Editing a minibinder against a Spiroplasma NusB/RsmB/TIM44 domain-containing protein

The target is a NusB/RsmB/TIM44 domain-containing protein from Spiroplasma.

Target sequence: MTQREIRIDIINLLYRHFVLNNSISQTKQESFDFSQSVRTEEEINKVIQILDHLEQIIADINQNLKPGWVFERLSNYHKAVLVYSVYEIKELHTSRAIVINEALEIVKKYGEDEDYSYLNKVLDQV

Starting binder: MKLRTREEVRAYIAELKERAARIERDSEEILEKEPHIQAARDYYRARLRDLAEIAELVREARERLQ

The predicted pose of the binder on its target:
């Protein structure tokens, strides 16, 4: 799998988590509902790391939103993209330039026709 | 290679059916909540493939009970 494919797969799992308003425990359990041939051990470990730190990742995002904005009111797809992107910057140490470029391309392709320009600012500041 | 009792096979079938029900319910809910999001439509389509795989596993397991 390419890095973009891994990003998209994990972002889709996080998107599901937010749309369904699932508990972290439920999302962990349900991440294995599909064929194991779809996910490697490396990918599963990333999912677990993200979910284990989810509260802190959300807090980091909240600190970098505009006044009056809160993570909980963002579109669910933007939530998923931001969570994975912050994880990649802070835990995987992927360069901000790469992470921001990937996040914007993914959101443009798979997200709704919503204003996503703010994602750049948030990811540049975290 | 594997020996399974009829009770174990029935439990396996029940587990597969429960998994299929969760997948169907969750995929329908996502699509109902966000029908305009490409990611929601892609998720639903992928889950149809998973449901078909589970249905085949159920059919195969039922043949073991014959």
């Amino acid at each position: 799998m390419t890095q973009r494919e891994i990003r998209i797969d994990i972002i889709n799992l996080l998107y599901r988590h937010f749309v369904l308003n699932n508990s972290i425990s439920q999302t962990k359990q349900e991440s294995f509902d599909f064929s194991q041939s779809v996910r490697t051990e490396e990918e599963i470990n990333k999912v677990i790391q993200i979910l284990d730190h989810l509260e802190q990742i959300i807090a980091d995002i909240n600190q970098n939103l505009k006044p009056g904005w809160v993570f909980e009111r963002l579109s669910n797809y933007h939530k998923a993209v931001l969570v994975y992107s912050v994880y990649e910057i802070k835990e995987l140490h992927t360069s901000r330039a790469i992470v921001i470029n990937e996040a914007l391309e993914i959101v443009k392709k798979y997200g709704e026709d919503e204003d996503y320009s703010y994602l750049n600012k948030v990811l540049d500041q975290v | 290679m594997k020996l399974r009792t009829r009770e174990e096979v029935r439990a396996y079938i029940a587990e597969l059916k429960e998994r299929a029900a969760r997948i169907e319910r969750d995929s329908e809910e996502i699509l109902e909540k966000e029908p305009h999001i490409q990611a929601a439509r892609d998720y639903y389509r992928a889950r149809l493939r998973d449901l078909a795989e589970i249905a085949e596993l159920v059919r195969e397991a039922r043949e073991r009970l014959q």

All structures and binding effects here are model predictions, and experiments might show otherwise.

Problem: Binder Glu32 has no steady target contact, while Gln38, in the second helix, rests against target Tyr110. What does E32R/Q38K do?

Solution: Predicted affinity increases, and this design becomes the current lead. Lys38 stays against Tyr110, hydrogen bonds to the target's Lys109 backbone, and uses its own backbone to bond with target Glu112. Arg32 makes no lasting contact, so the lysine is the likelier cause, though it is not tested alone.

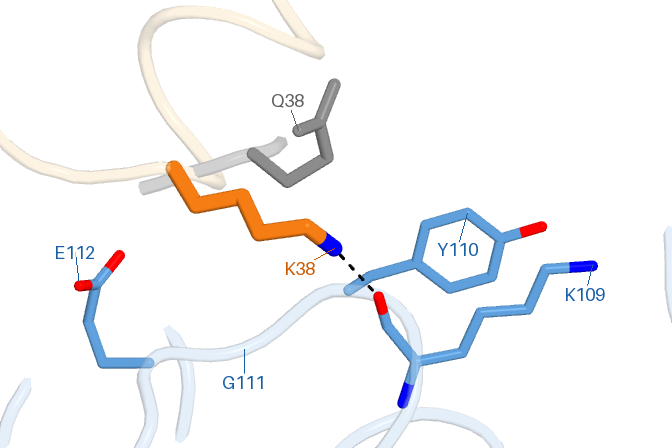
Q38K beside target Lys109, Tyr110, Gly111 and Glu112, with the old side chain gray, the new one orange and target residues blue. Dashes in these pictures mark polar contacts in a single prediction; the text counts only contacts that most of the models share.

Problem: In the second helix, binder Ala40 bonds through its backbone to target Tyr15, and Glu53 holds no steady contact. How does A40F/E53D fare?

Solution: By the model, it is far less likely to bind, and no reliable pose emerges. A phenyl ring may be too large so near Tyr15, though Asp53 could contribute.

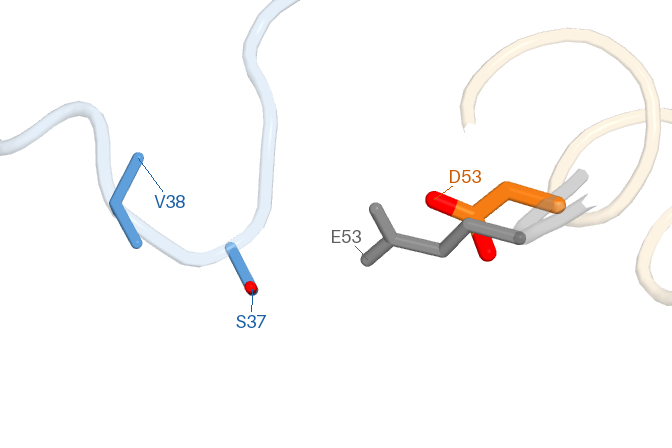
E53D with target Ser37 and Val38.

Problem: Binder Asp42 grazes target Tyr110, and Arg47, further along the helix, has no stable partner. What follows from D42S/R47E?

Solution: Predicted affinity decreases. Ser42 settles against Tyr110 and Glu47 finds no partner, while binder Lys38 loses its bonds to target Lys109 and Glu112. The charge reversal at 47 may be unfavorable, but the contacts do not establish this.

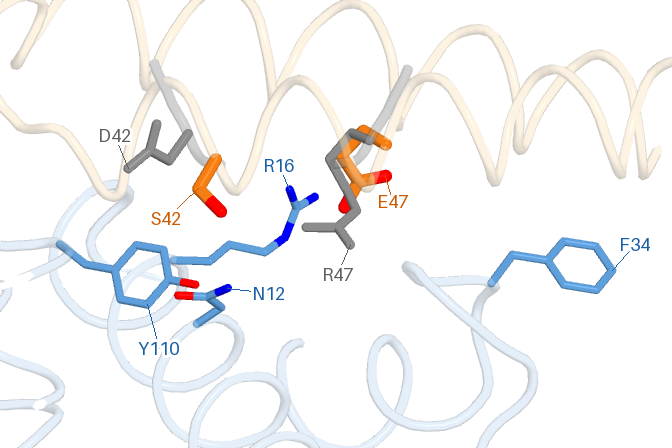
D42S and R47E near target Asn12, Arg16, Phe34 and Tyr110.

Problem: On the first helix, binder Ile30 nestles among target Tyr15, Arg16, Val19 and Leu20, and Lys33 lies against Val19. What happens with I30D/K33Y?

Solution: Predicted affinity falls sharply, and the model cannot place the binder with confidence. Burying aspartate's charge in a largely nonpolar patch is probably costly, though the tyrosine's share is unknown.

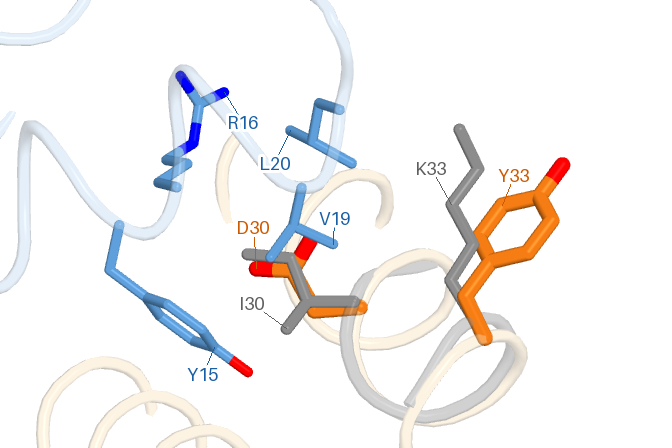
I30D and K33Y, laid onto the earlier design's pose, with target Tyr15, Arg16, Val19 and Leu20.

Problem: Binder Glu34, in the loop between helices, hydrogen bonds to target Tyr15 and Asn76 and touches Val19. Binder Ala39 sits against target Tyr15 and Tyr77. What is the effect of E34D/A39P?

Solution: The model rates this design less likely to bind. Asp34 retains only Tyr15, Pro39 trades Tyr15 for target Tyr110, and the pose shifts. Aspartate seems too short to reach Asn76, and proline removes a backbone hydrogen bond donor.

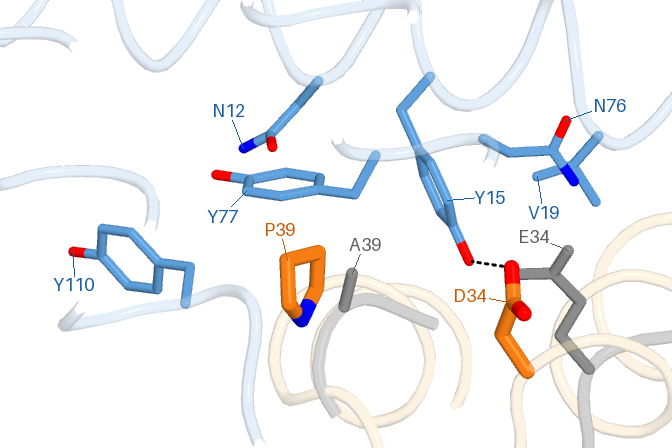
E34D and A39P among target Asn12, Tyr15, Val19, Asn76, Tyr77 and Tyr110.

Problem: Binder Glu34 links target Tyr15 and Asn76, Ile37 in the same loop leans on target Glu112, and Tyr43 lies against target Asn12 and Arg16. How does E34D/I37R/Y43F compare with the current lead?

Solution: It is much less likely to bind, by the model, which finds no dependable pose. Arginine might pair with Glu112, but losing a nonpolar side chain while shortening Glu34 could unsettle the loop. The three effects cannot be separated.

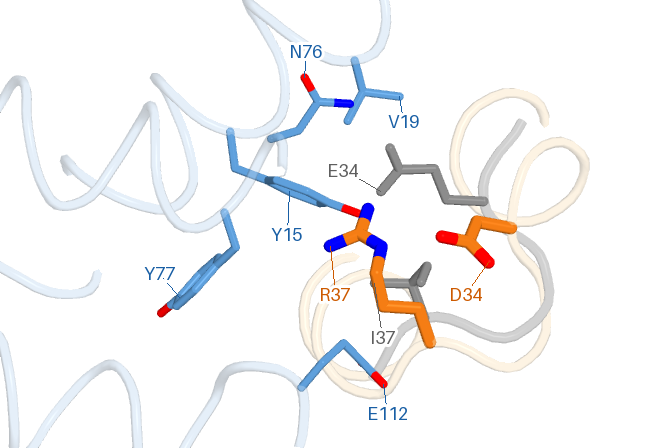
E34D and I37R, laid onto the earlier design's pose, with target Tyr15, Val19, Asn76, Tyr77 and Glu112.

Problem: Binder Glu24, in the first helix, makes no steady contact, while Glu34 reaches target Tyr15, Val19 and Asn76. What does E24F/E34D change?

Solution: Predicted affinity goes down. Phe24 does not engage the target, and Asp34 again keeps Tyr15 but loses Asn76 and Val19. This is stronger evidence that the position needs glutamate's extra carbon.

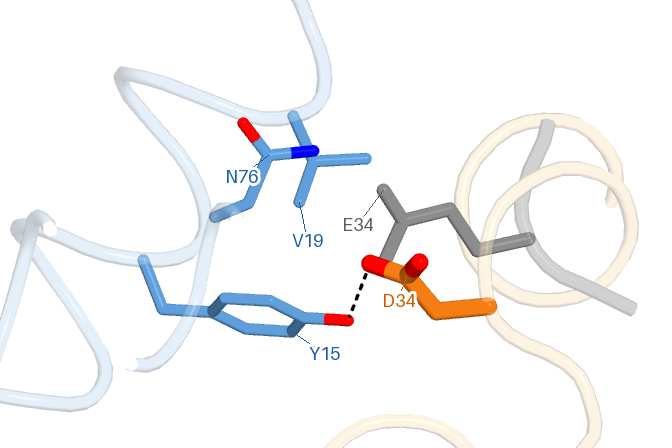
E34D with target Tyr15, Val19 and Asn76.

Problem: Binder Arg19, in the first helix, hydrogen bonds to the backbone of target Asp33, and Glu34 bonds to target Tyr15 and Asn76. What comes of R19W/E34D?

Solution: There is a large decrease in predicted affinity. Trp19 gives up the bond and rests on target Ser35. Asp34 misses Asn76 and sits near the like charge of target Glu112, while binder Asp26 loses its salt bridge to target Arg16. Weaker polar pairing at both ends of the helix plausibly adds up.

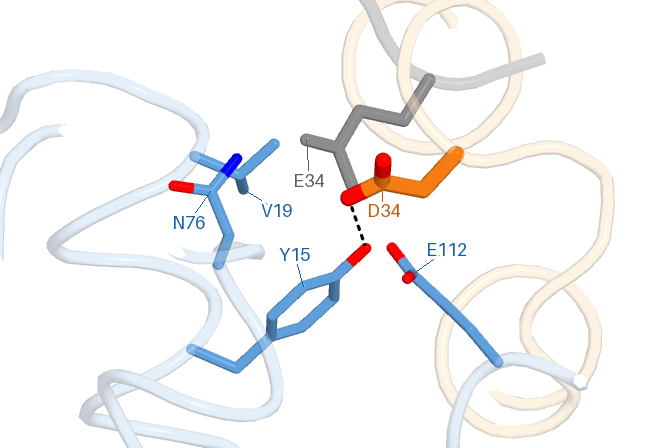
E34D with target Tyr15, Val19, Asn76 and Glu112.

Problem: Binder Arg22, in the first helix, forms a salt bridge with target Asp33, and Ala39 touches target Tyr15 and Tyr77. How does R22L/A39L do?

Solution: By the model, binding becomes far less likely. Leu22 has no steady contact. Leu39 adds contact with target Tyr110, but neighboring Lys38 and Ala40 each lose a hydrogen bond. The missing salt bridge and crowding among the tyrosines could both matter.

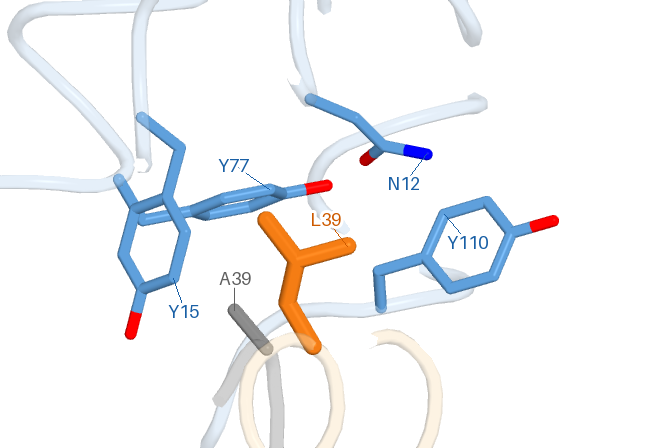
A39L among target Asn12, Tyr15, Tyr77 and Tyr110.

Problem: Binder Ile37 touches target Glu112, and Lys38 engages target Lys109, Tyr110 and Glu112. What is the result of I37P/K38E?

Solution: Predicted affinity drops steeply, with no trustworthy pose to inspect. Proline may distort the loop, and glutamate cannot donate lysine's side-chain hydrogen bond and may be repelled by Glu112.

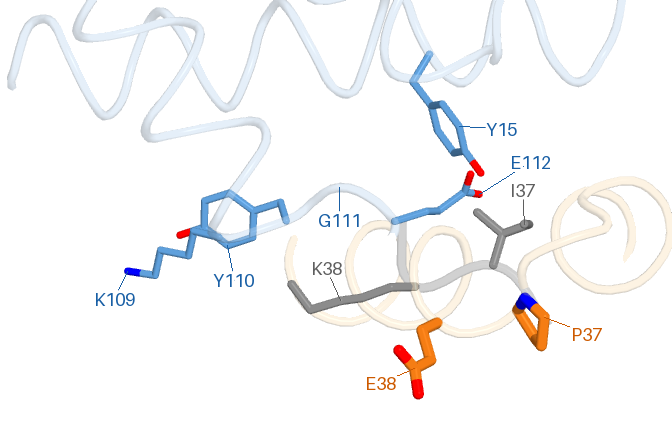
I37P and K38E near target Tyr15, Lys109, Tyr110, Gly111 and Glu112.

Problem: Binder Lys2, at the start of the chain, has no steady contact, and Tyr43 lies against target Asn12 and Arg16. Where does K2N/Y43F lead?

Solution: The design is more likely to bind, by the model, and becomes the current lead. Phe43 keeps Arg16 but leaves Asn12, and Asn2 stays unengaged. Binder Arg19 gains a salt bridge to target Asp33 as Asp26 loses its own to Arg16. The hydroxyl at 43 appears dispensable, but these exchanges do not clearly explain the gain.

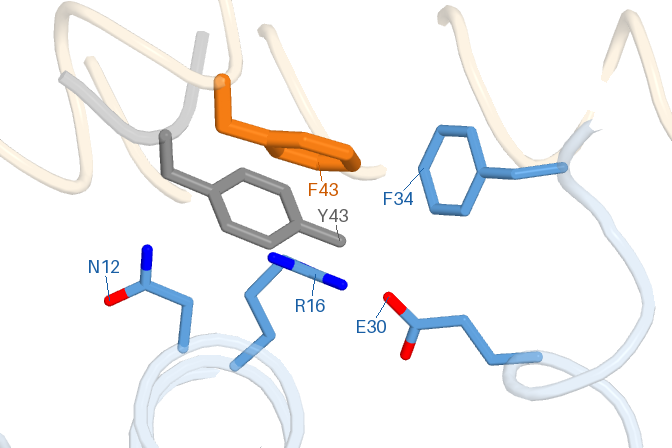
Y43F with target Asn12, Arg16, Glu30 and Phe34.

Problem: Binder Arg19 now pairs with target Asp33, and Ile37 fits against target Tyr15, Gly111 and Glu112. What does R19P/I37N do?

Solution: Predicted affinity decreases greatly, and the binder's placement becomes uncertain. Proline removes the charge and probably disrupts the first helix, while asparagine offers less nonpolar surface. Either could be responsible.

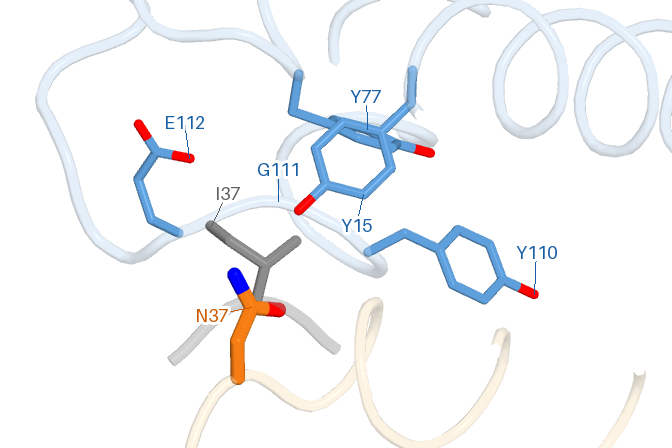
I37N, laid onto the earlier design's pose, with target Tyr15, Tyr77, Tyr110, Gly111 and Glu112.

Problem: Binder Ser27 and Val58, one in each helix, lack steady contacts, while Ile37 meets target Tyr15, Gly111 and Glu112. How does S27I/I37M/V58I fare?

Solution: The model finds it less likely to bind. Met37 keeps those partners and adds target Tyr77, and neither new isoleucine engages the target. However, binder Ile30 leaves target Leu20, and Ala39 loses its backbone bond to target Tyr110. Small displacements may outweigh the added contact.

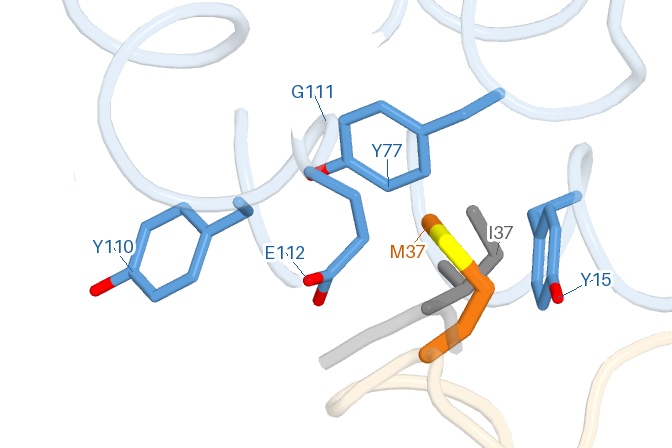
I37M with target Tyr15, Tyr77, Tyr110, Gly111 and Glu112.

Problem: Binder His36, in the loop, brushes target Glu112. Ile37 contacts target Tyr15, Gly111 and Glu112, and Ala40 rests on Tyr15. What happens with H36K/I37S/A40L?

Solution: Predicted affinity is much lower. Lys36 has no stable partner, Ser37 hydrogen bonds to Tyr15 but loses Gly111 and Glu112, and Leu40 extends to target Arg16. Binder Ile30 slips off target Val19. Shrinking 37 while enlarging 40 probably spoils the fit around Tyr15.

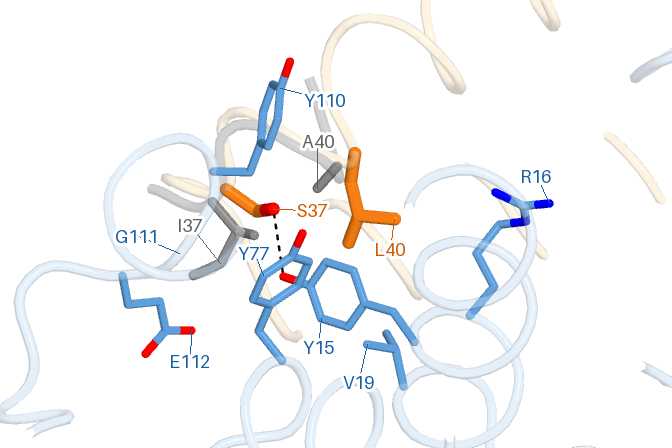
I37S and A40L with target Tyr15, Arg16, Val19, Tyr77, Tyr110, Gly111 and Glu112.

Problem: Binder Glu8, in the first helix, has no steady contact, Asp42 grazes target Tyr110, and Phe43 lies on target Arg16. What is the effect of E8D/D42S/F43Y?

Solution: Predicted affinity rises, making this the current lead. The pose shifts, with Ser42 against Tyr110 and Tyr43 against target Asn12, Tyr15 and Arg16, while Asp8 makes no steady contact. Binder Ile23 now meets target Asp33 and Phe34, and the salt bridge from Asp26 to Arg16 returns as that of Arg19 goes. The new seating may explain the gain, but no single edit can be credited. It does suggest that R47E was the liability when paired with D42S earlier.

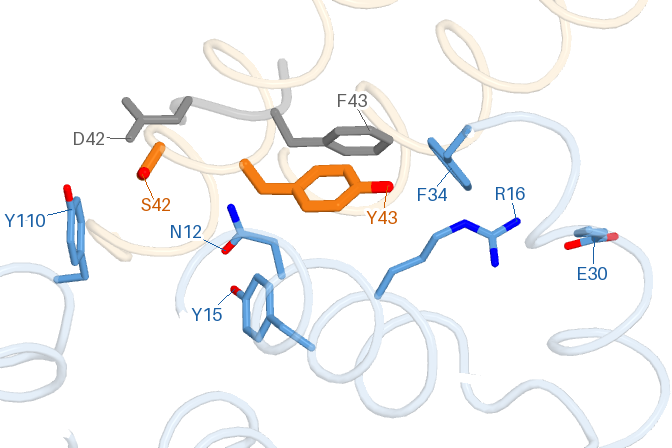
F43Y and D42S with target Asn12, Tyr15, Arg16, Glu30, Phe34 and Tyr110.

Problem: Binder Ala39 sits against target Tyr15 and Tyr77 and shares a backbone bond with target Tyr110. Further along, Asp50 skims target Phe34 and Gln36. What follows from A39V/D50Q?

Solution: This design is far less likely to bind, by the model, and yields no convincing pose. Together with the proline and leucine variants, it suggests little room at 39, although each came with another edit.

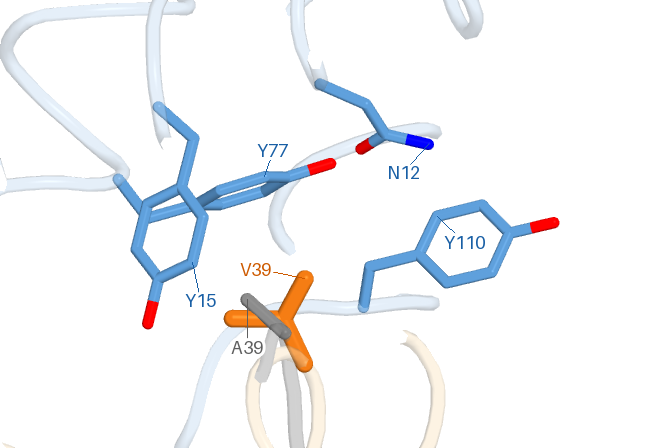
A39V among target Asn12, Tyr15, Tyr77 and Tyr110.

Problem: Binder Glu29 lies on target Leu20, Lys33 touches target Val19 and bonds to its backbone, and Ala46 just reaches target Asn12. What does E29Y/K33I/A46Q change?

Solution: Predicted affinity is about the same, so the current lead stands. Tyr29 keeps Leu20, Ile33 keeps Val19 without the hydrogen bond, and Gln46 only brushes target Asp9 and Asn12. Nonpolar contact may be enough at 29 and 33, or small effects may cancel.

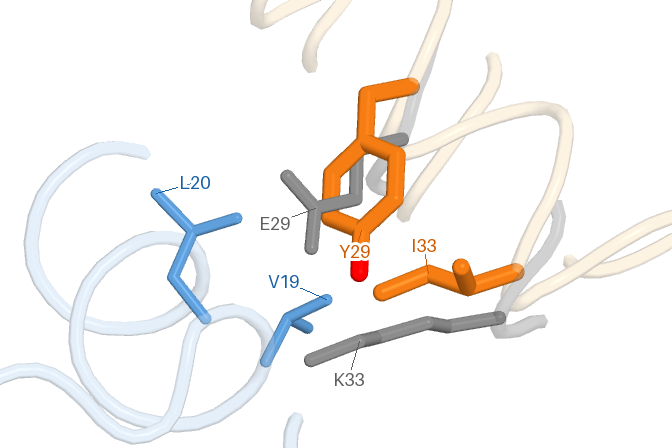
K33I and E29Y with target Val19 and Leu20.

The best design overall comes from the E8D/D42S/F43Y step. It differs from the start by K2N/E8D/E32R/Q38K/D42S, has a confidently modelled interface, and is predicted to be far more likely to bind.

Final binder: MNLRTREDVRAYIAELKERAARIERDSEEILRKEPHIKAARSYYRARLRDLAEIAELVREARERLQ

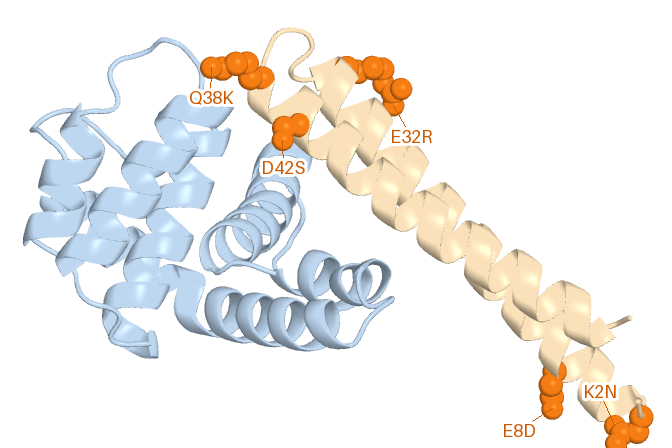
The whole final complex, with the target pale blue, the binder pale orange and side chains that differ from the start as orange spheres.

Since every step combines edits, the lessons for individual positions are inferences. The predictions favor a binder fitted closely around target Tyr15, with nonpolar Ile30 on the patch it forms with Arg16, Val19 and Leu20. They favor glutamate at binder 34, long enough to bond to both Tyr15 and Asn76, isoleucine at 37, and small alanines at 39 and 40. Lysine at 38 and serine at 42 suit the region around target Tyr110, and either tyrosine or phenylalanine at 43 can lie against Arg16.

The predictions also favor arginines at binder 19 and 22 near target Asp33, and the lead designs all keep Asp26 near Arg16. Binder positions 29 and 33 look more tolerant. The changes to avoid, by the model, are aspartate at 30 or 34, negative charge at 38 or 47, bulk at 39 or 40, polar residues at 37, and proline at 19, 37 or 39.